Engineer: A glutamine on one of the target's strands sits between two helices of the binder. What are these proteins?

Analyst: The target is a pyridoxamine 5'-phosphate oxidase-related FMN-binding protein from Actinomycetes, possibly one domain of it. The binder is a 64-residue helical minibinder. Every structure and outcome here is computed, and none is measured in an assay.

Engineer: The target sequence is: MTEGERDRQLQVLDVDECYRLLATEQIGRLGVNAEHYPLIFPVNFALDGTTIVIRTDTGTKLSAADHANVTFEVDQIDRGTRAGWSVLVRGLAEEVTAEHRAELVERTRASGVEPWAPGEHGHWMRLIPQQISGRRIVPGRLPPAFEPAAYP

The starting binder is: DEKDEAVIDIIKANNKAKSEEDFIKIYKRIKKLMEKFKDDPDMQDYLEKLYIMYLKKFEEFIKR

Modelled complex:
Amino acid sequence: MTEGERDRQLQVLDVDECYRLLATEQIGRLGVNAEHYPLIFPVNFALDGTTIVIRTDTGTKLSAADHANVTFEVDQIDRGTRAGWSVLVRGLAEEVTAEHRAELVERTRASGVEPWAPGEHGHWMRLIPQQISGRRIVPGRLPPAFEPAAYP
Amino acid sequence: DEKDEAVIDIIKANNKAKSEEDFIKIYKRIKKLMEKFKDDPDMQDYLEKLYIMYLKKFEEFIKR
Repeated sequence: MTEGERDRQLQVLDVDECYRLLATEQIGRLGVNAEHYPLIFPVNFALDGTTIVIRTDTGTKLSAADHANVTFEVDQIDRGTRAGWSVLVRGLAEEVTAEHRAELVERTRASGVEPWAPGEHGHWMRLIPQQISGRRIVPGRLPPAFEPAAYP
Repeated sequence: DEKDEAVIDIIKANNKAKSEEDFIKIYKRIKKLMEKFKDDPDMQDYLEKLYIMYLKKFEEFIKR
């Protein structure tokens, strides 16, 4: 850090920047409510326009998210600079199956989501965002904290 | 594109929404877009889902 750098700054991101940041990542965290607990699962994703396409296997994640309000989070944090960003999405998730319109099915599959882990990959979901918010912490010089003043 | 920008504008309006009047404006914007994009079945389905989500949120808002 150079002399004259300003104090660390928290920036509230607008929706356009949130979408730009989402487009730079391939893994996010899907939040669902299942059996009295908020569960969080890492998932592979891609954007298709303003929707988020998620590829998943079967099981609790799929059944809890289908036709449900969910959350979705993506971040990038650099531990060395203690800076980065996070984006939180709230919206409706629905599975896309062969029963849907062929154009929607093709569009969903063409989004390019690639699973990074081996296993069953036969299920596709679309998350329709209702709310998107984001925060960024800009690198900077930390001001003295209480602890430095309390210790010699 | 124009469709993405229209949806982004709805999301921006929802981020700022704090009153019953704000939600009514969001409903009106969604209905206007449904007419504008009436020839796009995927956009119709998308907008219909947004409308239902916002209507449910609005109904819960006025009941509380």

So the glutamine is target Q130, met by binder helices 1 and 3. The first step is L50->M + M53->E in helix 3. Binder L50 rests on target I128, and M53 on target L92 and Q130. How does the variant rank against the start?

Analyst: The start is predicted to bind far more strongly, and the variant has no reliable placement. Putting a charge against greasy L92 may be costly, but the two changes can't be separated.

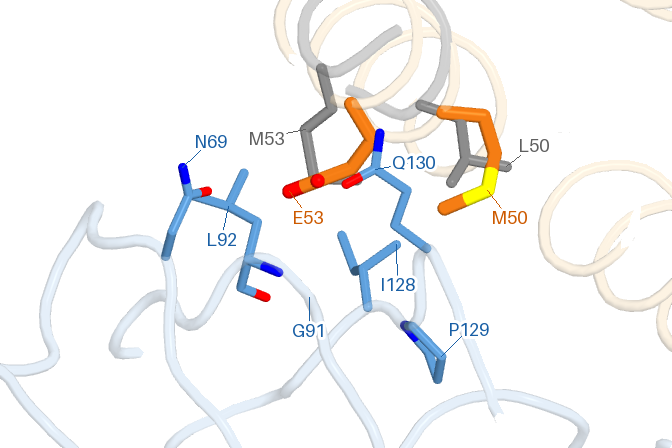
L50->M + M53->E overlaid on the earlier pose near target L92, I128 and Q130, with old side chains gray, new ones orange and target residues blue. The close-ups each come from a single predicted structure, whose polar contacts are dashed; the text goes by what most predictions agree on, which may be fewer bonds.

Engineer: Binder V7, in helix 1, leans on target T50. What does V7->Y do to the complex?

Analyst: It weakens it greatly in the prediction, leaving the pose uncertain. An aromatic ring probably needs more room than valine's spot offers.

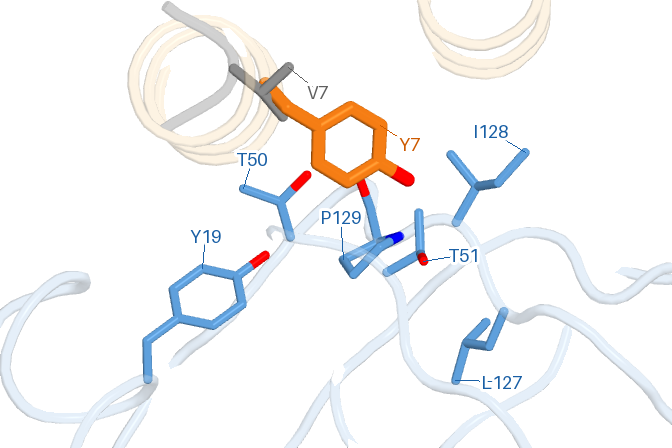
V7->Y overlaid on the earlier pose near target Y19, T50 and T51.

Engineer: Would L50->I alone, at that contact with target I128, bind more weakly or more strongly?

Analyst: Much more weakly, the model suggests, with no settled pose. Isoleucine is just as greasy but branches next to the backbone, so shape or helix preference likely matters.

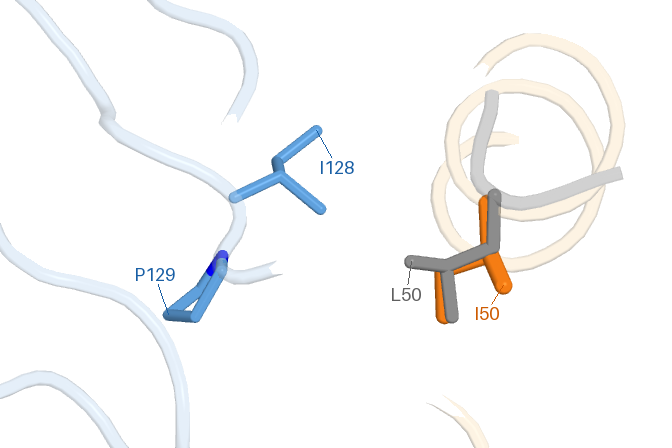
L50->I overlaid on the earlier pose beside target I128 and P129.

Engineer: Binder I11, in helix 1, touches target V15 and I132. Is binding preserved, improved or reduced after I11->L?

Analyst: Predicted binding is improved, and this becomes the running best. L11 keeps those partners and adds target Y19, P129 and Q130, so branching farther out seems to fill this largely nonpolar hollow better. Elsewhere, binder L50 loses I128, and binder D45 nears the like-charged target E94.

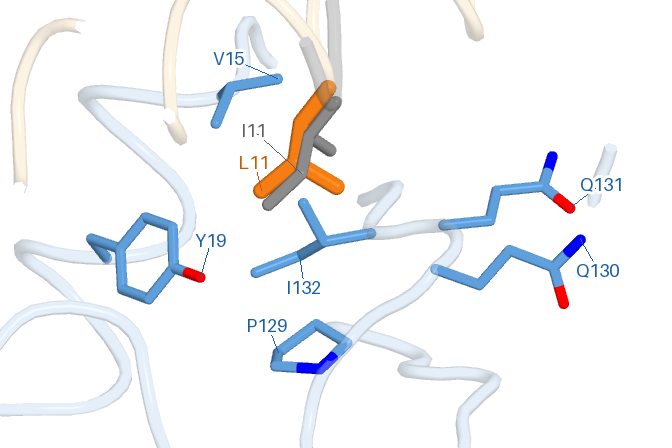
I11->L among target V15, Y19, P129, Q130 and I132.

Engineer: Binder D4 lies against the target's G49 and T50 loop. True or false: D4->A would outperform the running best.

Analyst: False, it is expected to underperform badly, with no dependable pose. Alanine may cover the loop less well, though that hardly explains so large a drop.

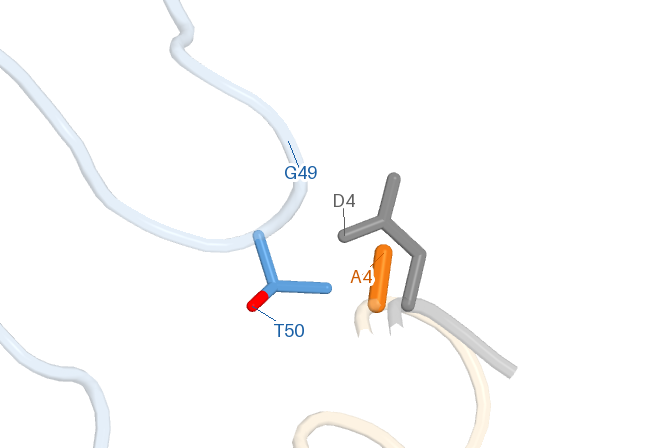
D4->A overlaid on the earlier pose beside target G49 and T50.

Engineer: Next is D42->N + Y46->W + K49->G in helix 3. D42 pairs with target R101, touches L104 and sits near E103. Y46 hydrogen-bonds to target T50 and touches I128. K49 lies across target L92 and I128 and pairs with E94. Which ranks higher?

Analyst: The running best, by a wide computed margin, and the variant can't be placed with confidence. It gives up salt bridges, adds bulk and puts flexible glycine in a helix, any of which could contribute.

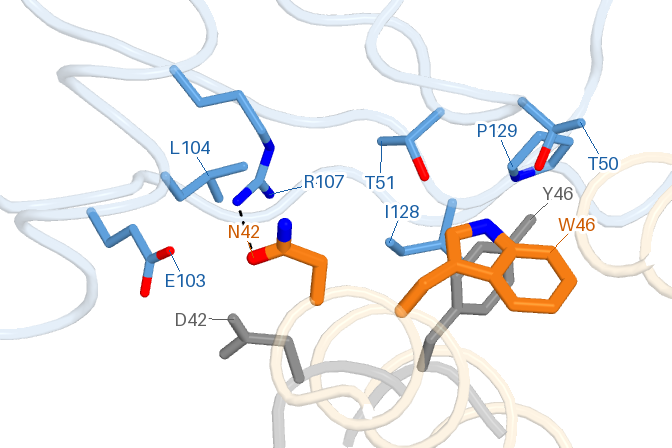
Y46->W and D42->N near target T50, E103, L104, R107 and I128.

Engineer: Binder Y54 rests against target Q130 and hydrogen-bonds to its backbone. What does Y54->W do?

Analyst: It sharply weakens the modelled complex, and no clear pose emerges. Tryptophan is bulkier and lacks the hydroxyl that presumably makes that bond.

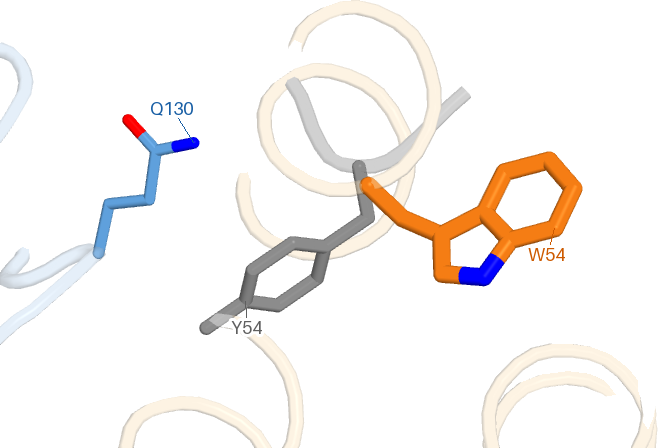
Y54->W overlaid on the earlier pose beside target Q130.

Engineer: Take D42->Q + Y54->L, replacing the binder's partners for target R101 and Q130. Weaker or stronger?

Analyst: Far weaker, by prediction. Q42 trades the salt bridge for a contact with target H100 and a hydrogen bond to E103. L54 only grazes Q130, and binder P41 leaves R101. Losing the tyrosine bond is a plausible cause, but either change could matter.

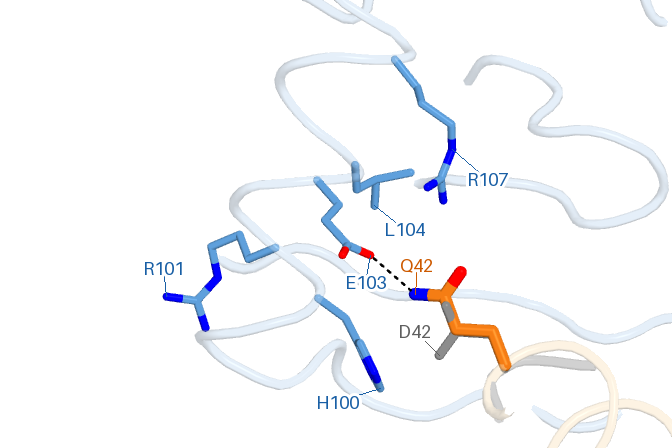
D42->Q near target H100, R101, E103, L104 and R107.

Engineer: Binder A13 has no lasting target contact, and K57 just brushes target Q130. How does binding fare after A13->M + K57->S?

Analyst: It improves in the model, and both changes join the running best. The new residues touch no more than the old, but binder M53 gains target I128 and a backbone hydrogen bond to Q130. Helix 3 may settle closer, though neither change can claim the credit.

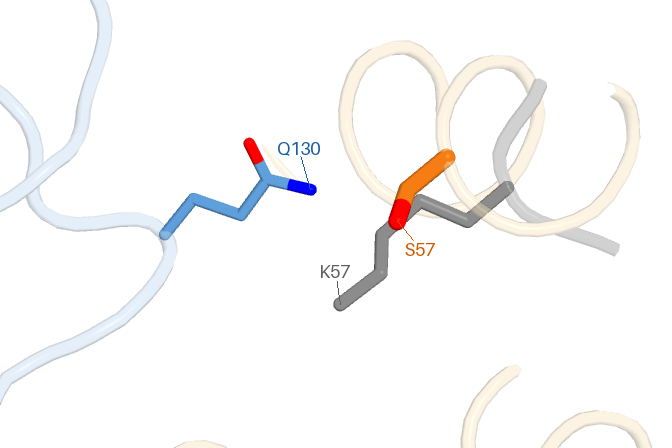
K57->S beside target Q130.

Engineer: Binder L11 fills the hollow by target V15 and I132, D42 pairs with target R101, and M53 spans target G91, L92, I128 and Q130. True or false: L11->E + D42->T + M53->N would outperform the running best.

Analyst: False, it is predicted to fall far behind, without a trustworthy pose. Polar groups in place of leucine and methionine probably shed water for little return, and D42's charge goes too.

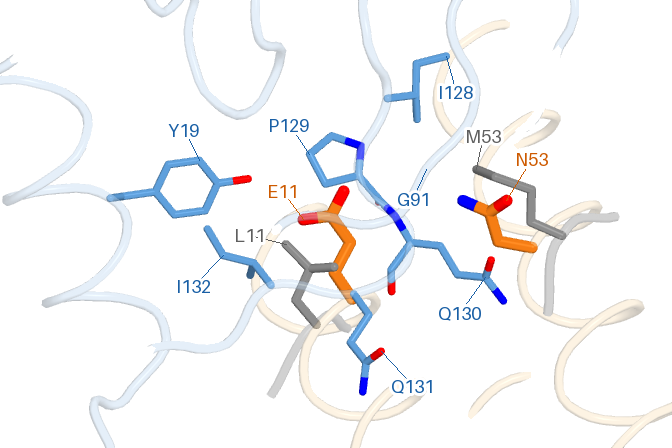
L11->E and M53->N overlaid on the earlier pose near target Y19, G91, I128, Q130 and I132.

Engineer: Rank D4->A + Y51->R against the running best. D4 still meets target G49 and T50, while binder Y51 has no regular partner.

Analyst: They look equivalent in the prediction, so neither change is kept. A4 only skims T50, and R51 finds no partner. D4->A is tolerated this time, perhaps through R51 or the intervening changes, so aspartate's value seems to depend on context.

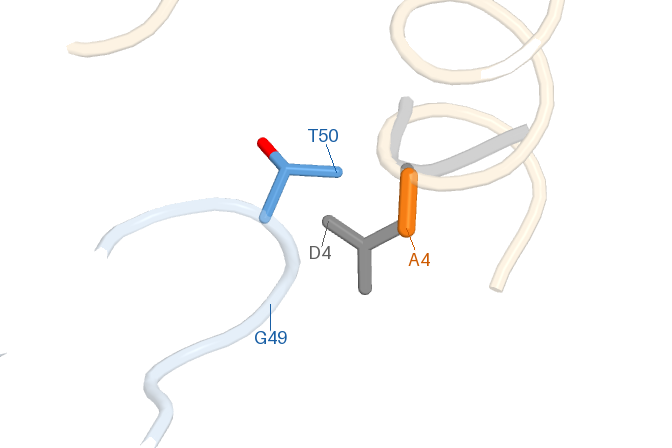
D4->A beside target G49 and T50.

Engineer: Binder N15 hydrogen-bonds to the target's I132 backbone, P41 touches target R101, and K49 pairs with target E94. What does N15->Q + P41->D + K49->E do?

Analyst: It weakens predicted binding a great deal. Q15 bonds to the target's L13 backbone instead, D41 still touches R101, and E49 keeps L92 but faces E94's like charge. Binder I8 loses target Y19. Binder D45 gains a salt bridge to R101 and S57 a hydrogen bond to Q130, apparently too little to offset the repulsion and lost contacts.

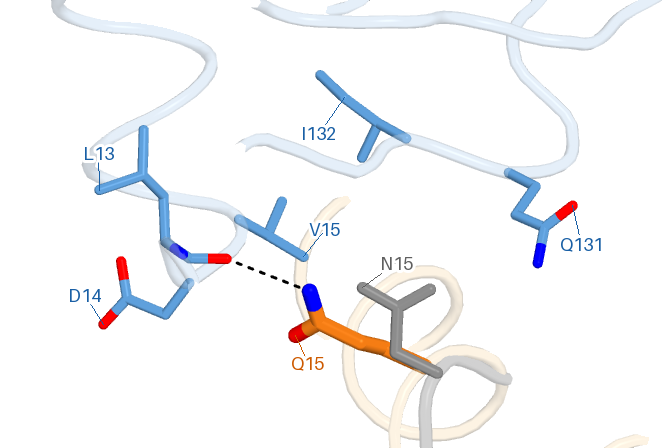
N15->Q near target L13, V15 and I132.

Engineer: Would V7->A + Y54->I be weaker or stronger? The old residues meet target T50 and Q130, respectively.

Analyst: Weaker, the model indicates. A7 still reaches T50, but I54 hardly meets Q130 and loses the backbone bond. Binder D4 and Y46 also lose T50. This fits a need for tyrosine at 54, though alanine may share the blame.

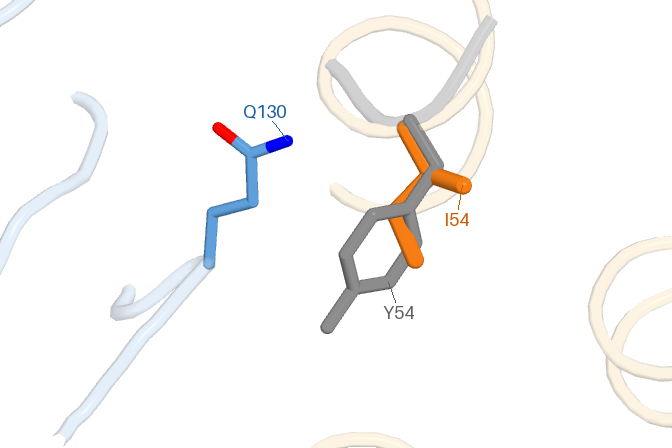
Y54->I beside target Q130.

Engineer: Does N15->E alone, at the bond to target I132, preserve, improve or reduce binding?

Analyst: Predicted binding is greatly reduced. E15 only brushes target L13 and V15, the pose shifts, and binder I8 and L11 lose target V15 and P129, respectively. Asparagine's short amide likely fixes helix 1 in place, whereas glutamate is longer and cannot donate a hydrogen bond from its side chain.

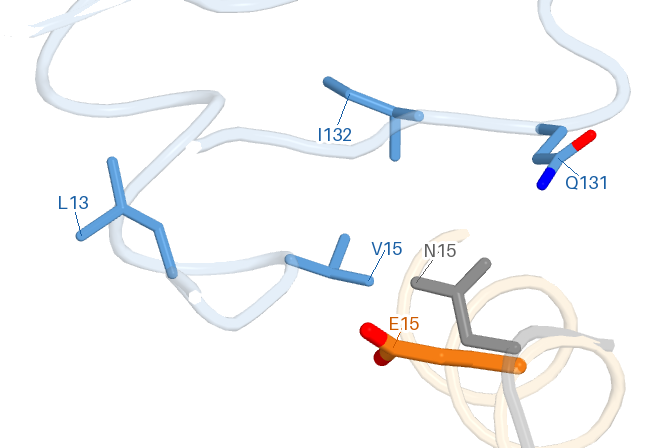
N15->E near target L13, V15 and I132.

Engineer: Binder A6 and A17 have no stable target contacts, while Y46 bonds to target T50 and touches I128. True or false: A6->G + A17->V + Y46->I would outperform the running best.

Analyst: True, it is predicted to, and all three are carried forward. G6 and V17 remain off the interface, and I46 nestles against target T51 and I128. Binder D42 leaves target R101, E103 and L104, and both it and D45 pair with R126, which also nears the like-charged binder K49. The smaller side chain may allow this rearrangement, but it isn't tested alone.

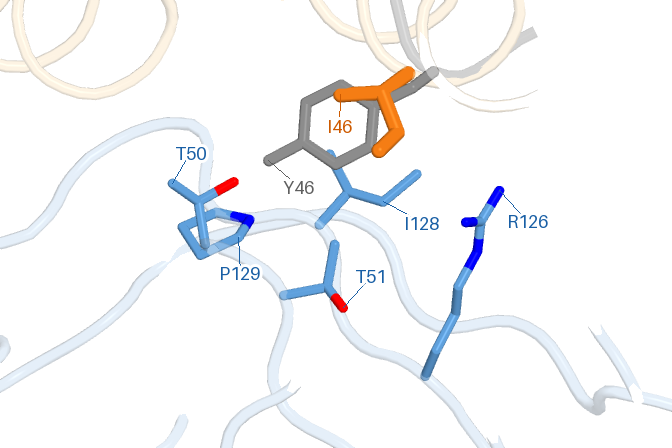
Y46->I near target T50, T51, R126 and I128.

Engineer: Binder P41 touches target R101, and E59 has no steady partner. Where does P41->A + E59->D rank?

Analyst: About level in computed binding, so the running best stays. Neither new residue holds a target contact, suggesting that the proline's contributes little.

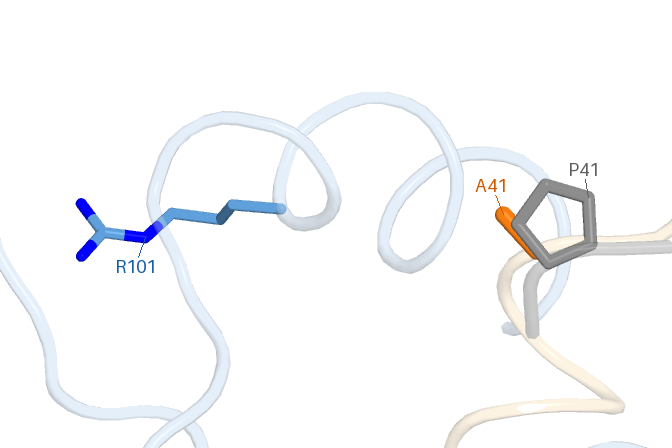
P41->A beside target R101.

Engineer: Binder R29, in helix 2, makes no lasting contact with the target. What does R29->K do?

Analyst: Nothing notable is predicted, and it isn't kept. Lysine retains the charge and likewise stays clear of the target.

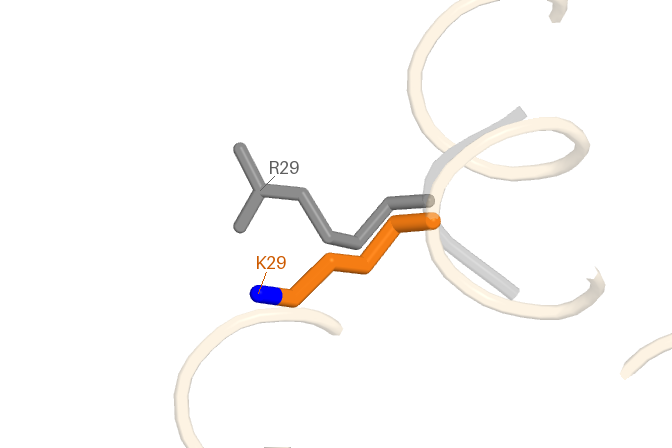
R29->K, with no target residue close enough to draw.

Engineer: Binder F23, Q44 and I62 also lack regular target contacts. Would F23->Y + Q44->M + I62->L be weaker or stronger?

Analyst: Probably neither, as the predictions are roughly equal, so the running best stands. The new residues stay off the interface. Binder D42 switches from target R126 back to R101, near E103, which suggests that either arginine can serve.

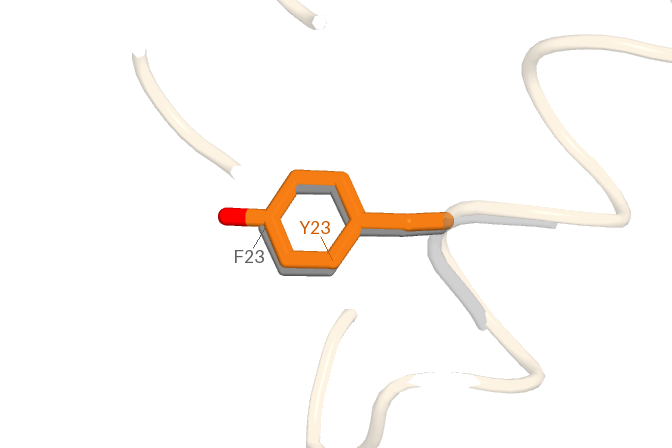
F23->Y, with no target residue close enough to draw.

Engineer: Which design is best overall?

Analyst: The one carrying A6->G + I11->L + A13->M + A17->V + Y46->I + K57->S. It is predicted to bind far more strongly than the start, with a confidently modelled interface.

Its sequence is: DEKDEGVIDILKMNNKVKSEEDFIKIYKRIKKLMEKFKDDPDMQDILEKLYIMYLKSFEEFIKR

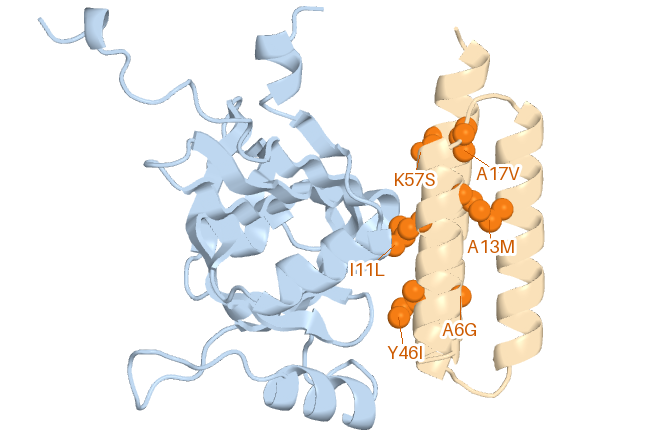
The whole final complex, with the target pale blue, the binder pale orange and side chains that differ from the start as orange spheres.

Engineer: What does this target want from a binder?

Analyst: The predictions favor a nonpolar core held in place by bonds to the target's backbone. On binder helix 1, that means leucine at 11 between target V15, Y19 and I132, I8 beside it, and a compact residue at 7 against T50. Binder N14, N15 and Y54 bond to the backbone of target Q130 and I132, and S57 also bonds to Q130. On helix 3, binder I46, L50 and M53 together cover target T51, L92 and I128.

Around the rim, the models favor complementary charges: binder K12 with target D16, K49 with E94, and D42 and D45 with the arginines, here R107 and R126. The D4 contact depends on context, while P41 and the remote positions in the tied variants look permissive.

The predictions argue against a bulky ring at binder position 7, isoleucine at 50, and replacing N15 or Y54. Polar residues at 11 or 53 and an acid at 49 also look unfavorable, although that evidence comes from combined changes.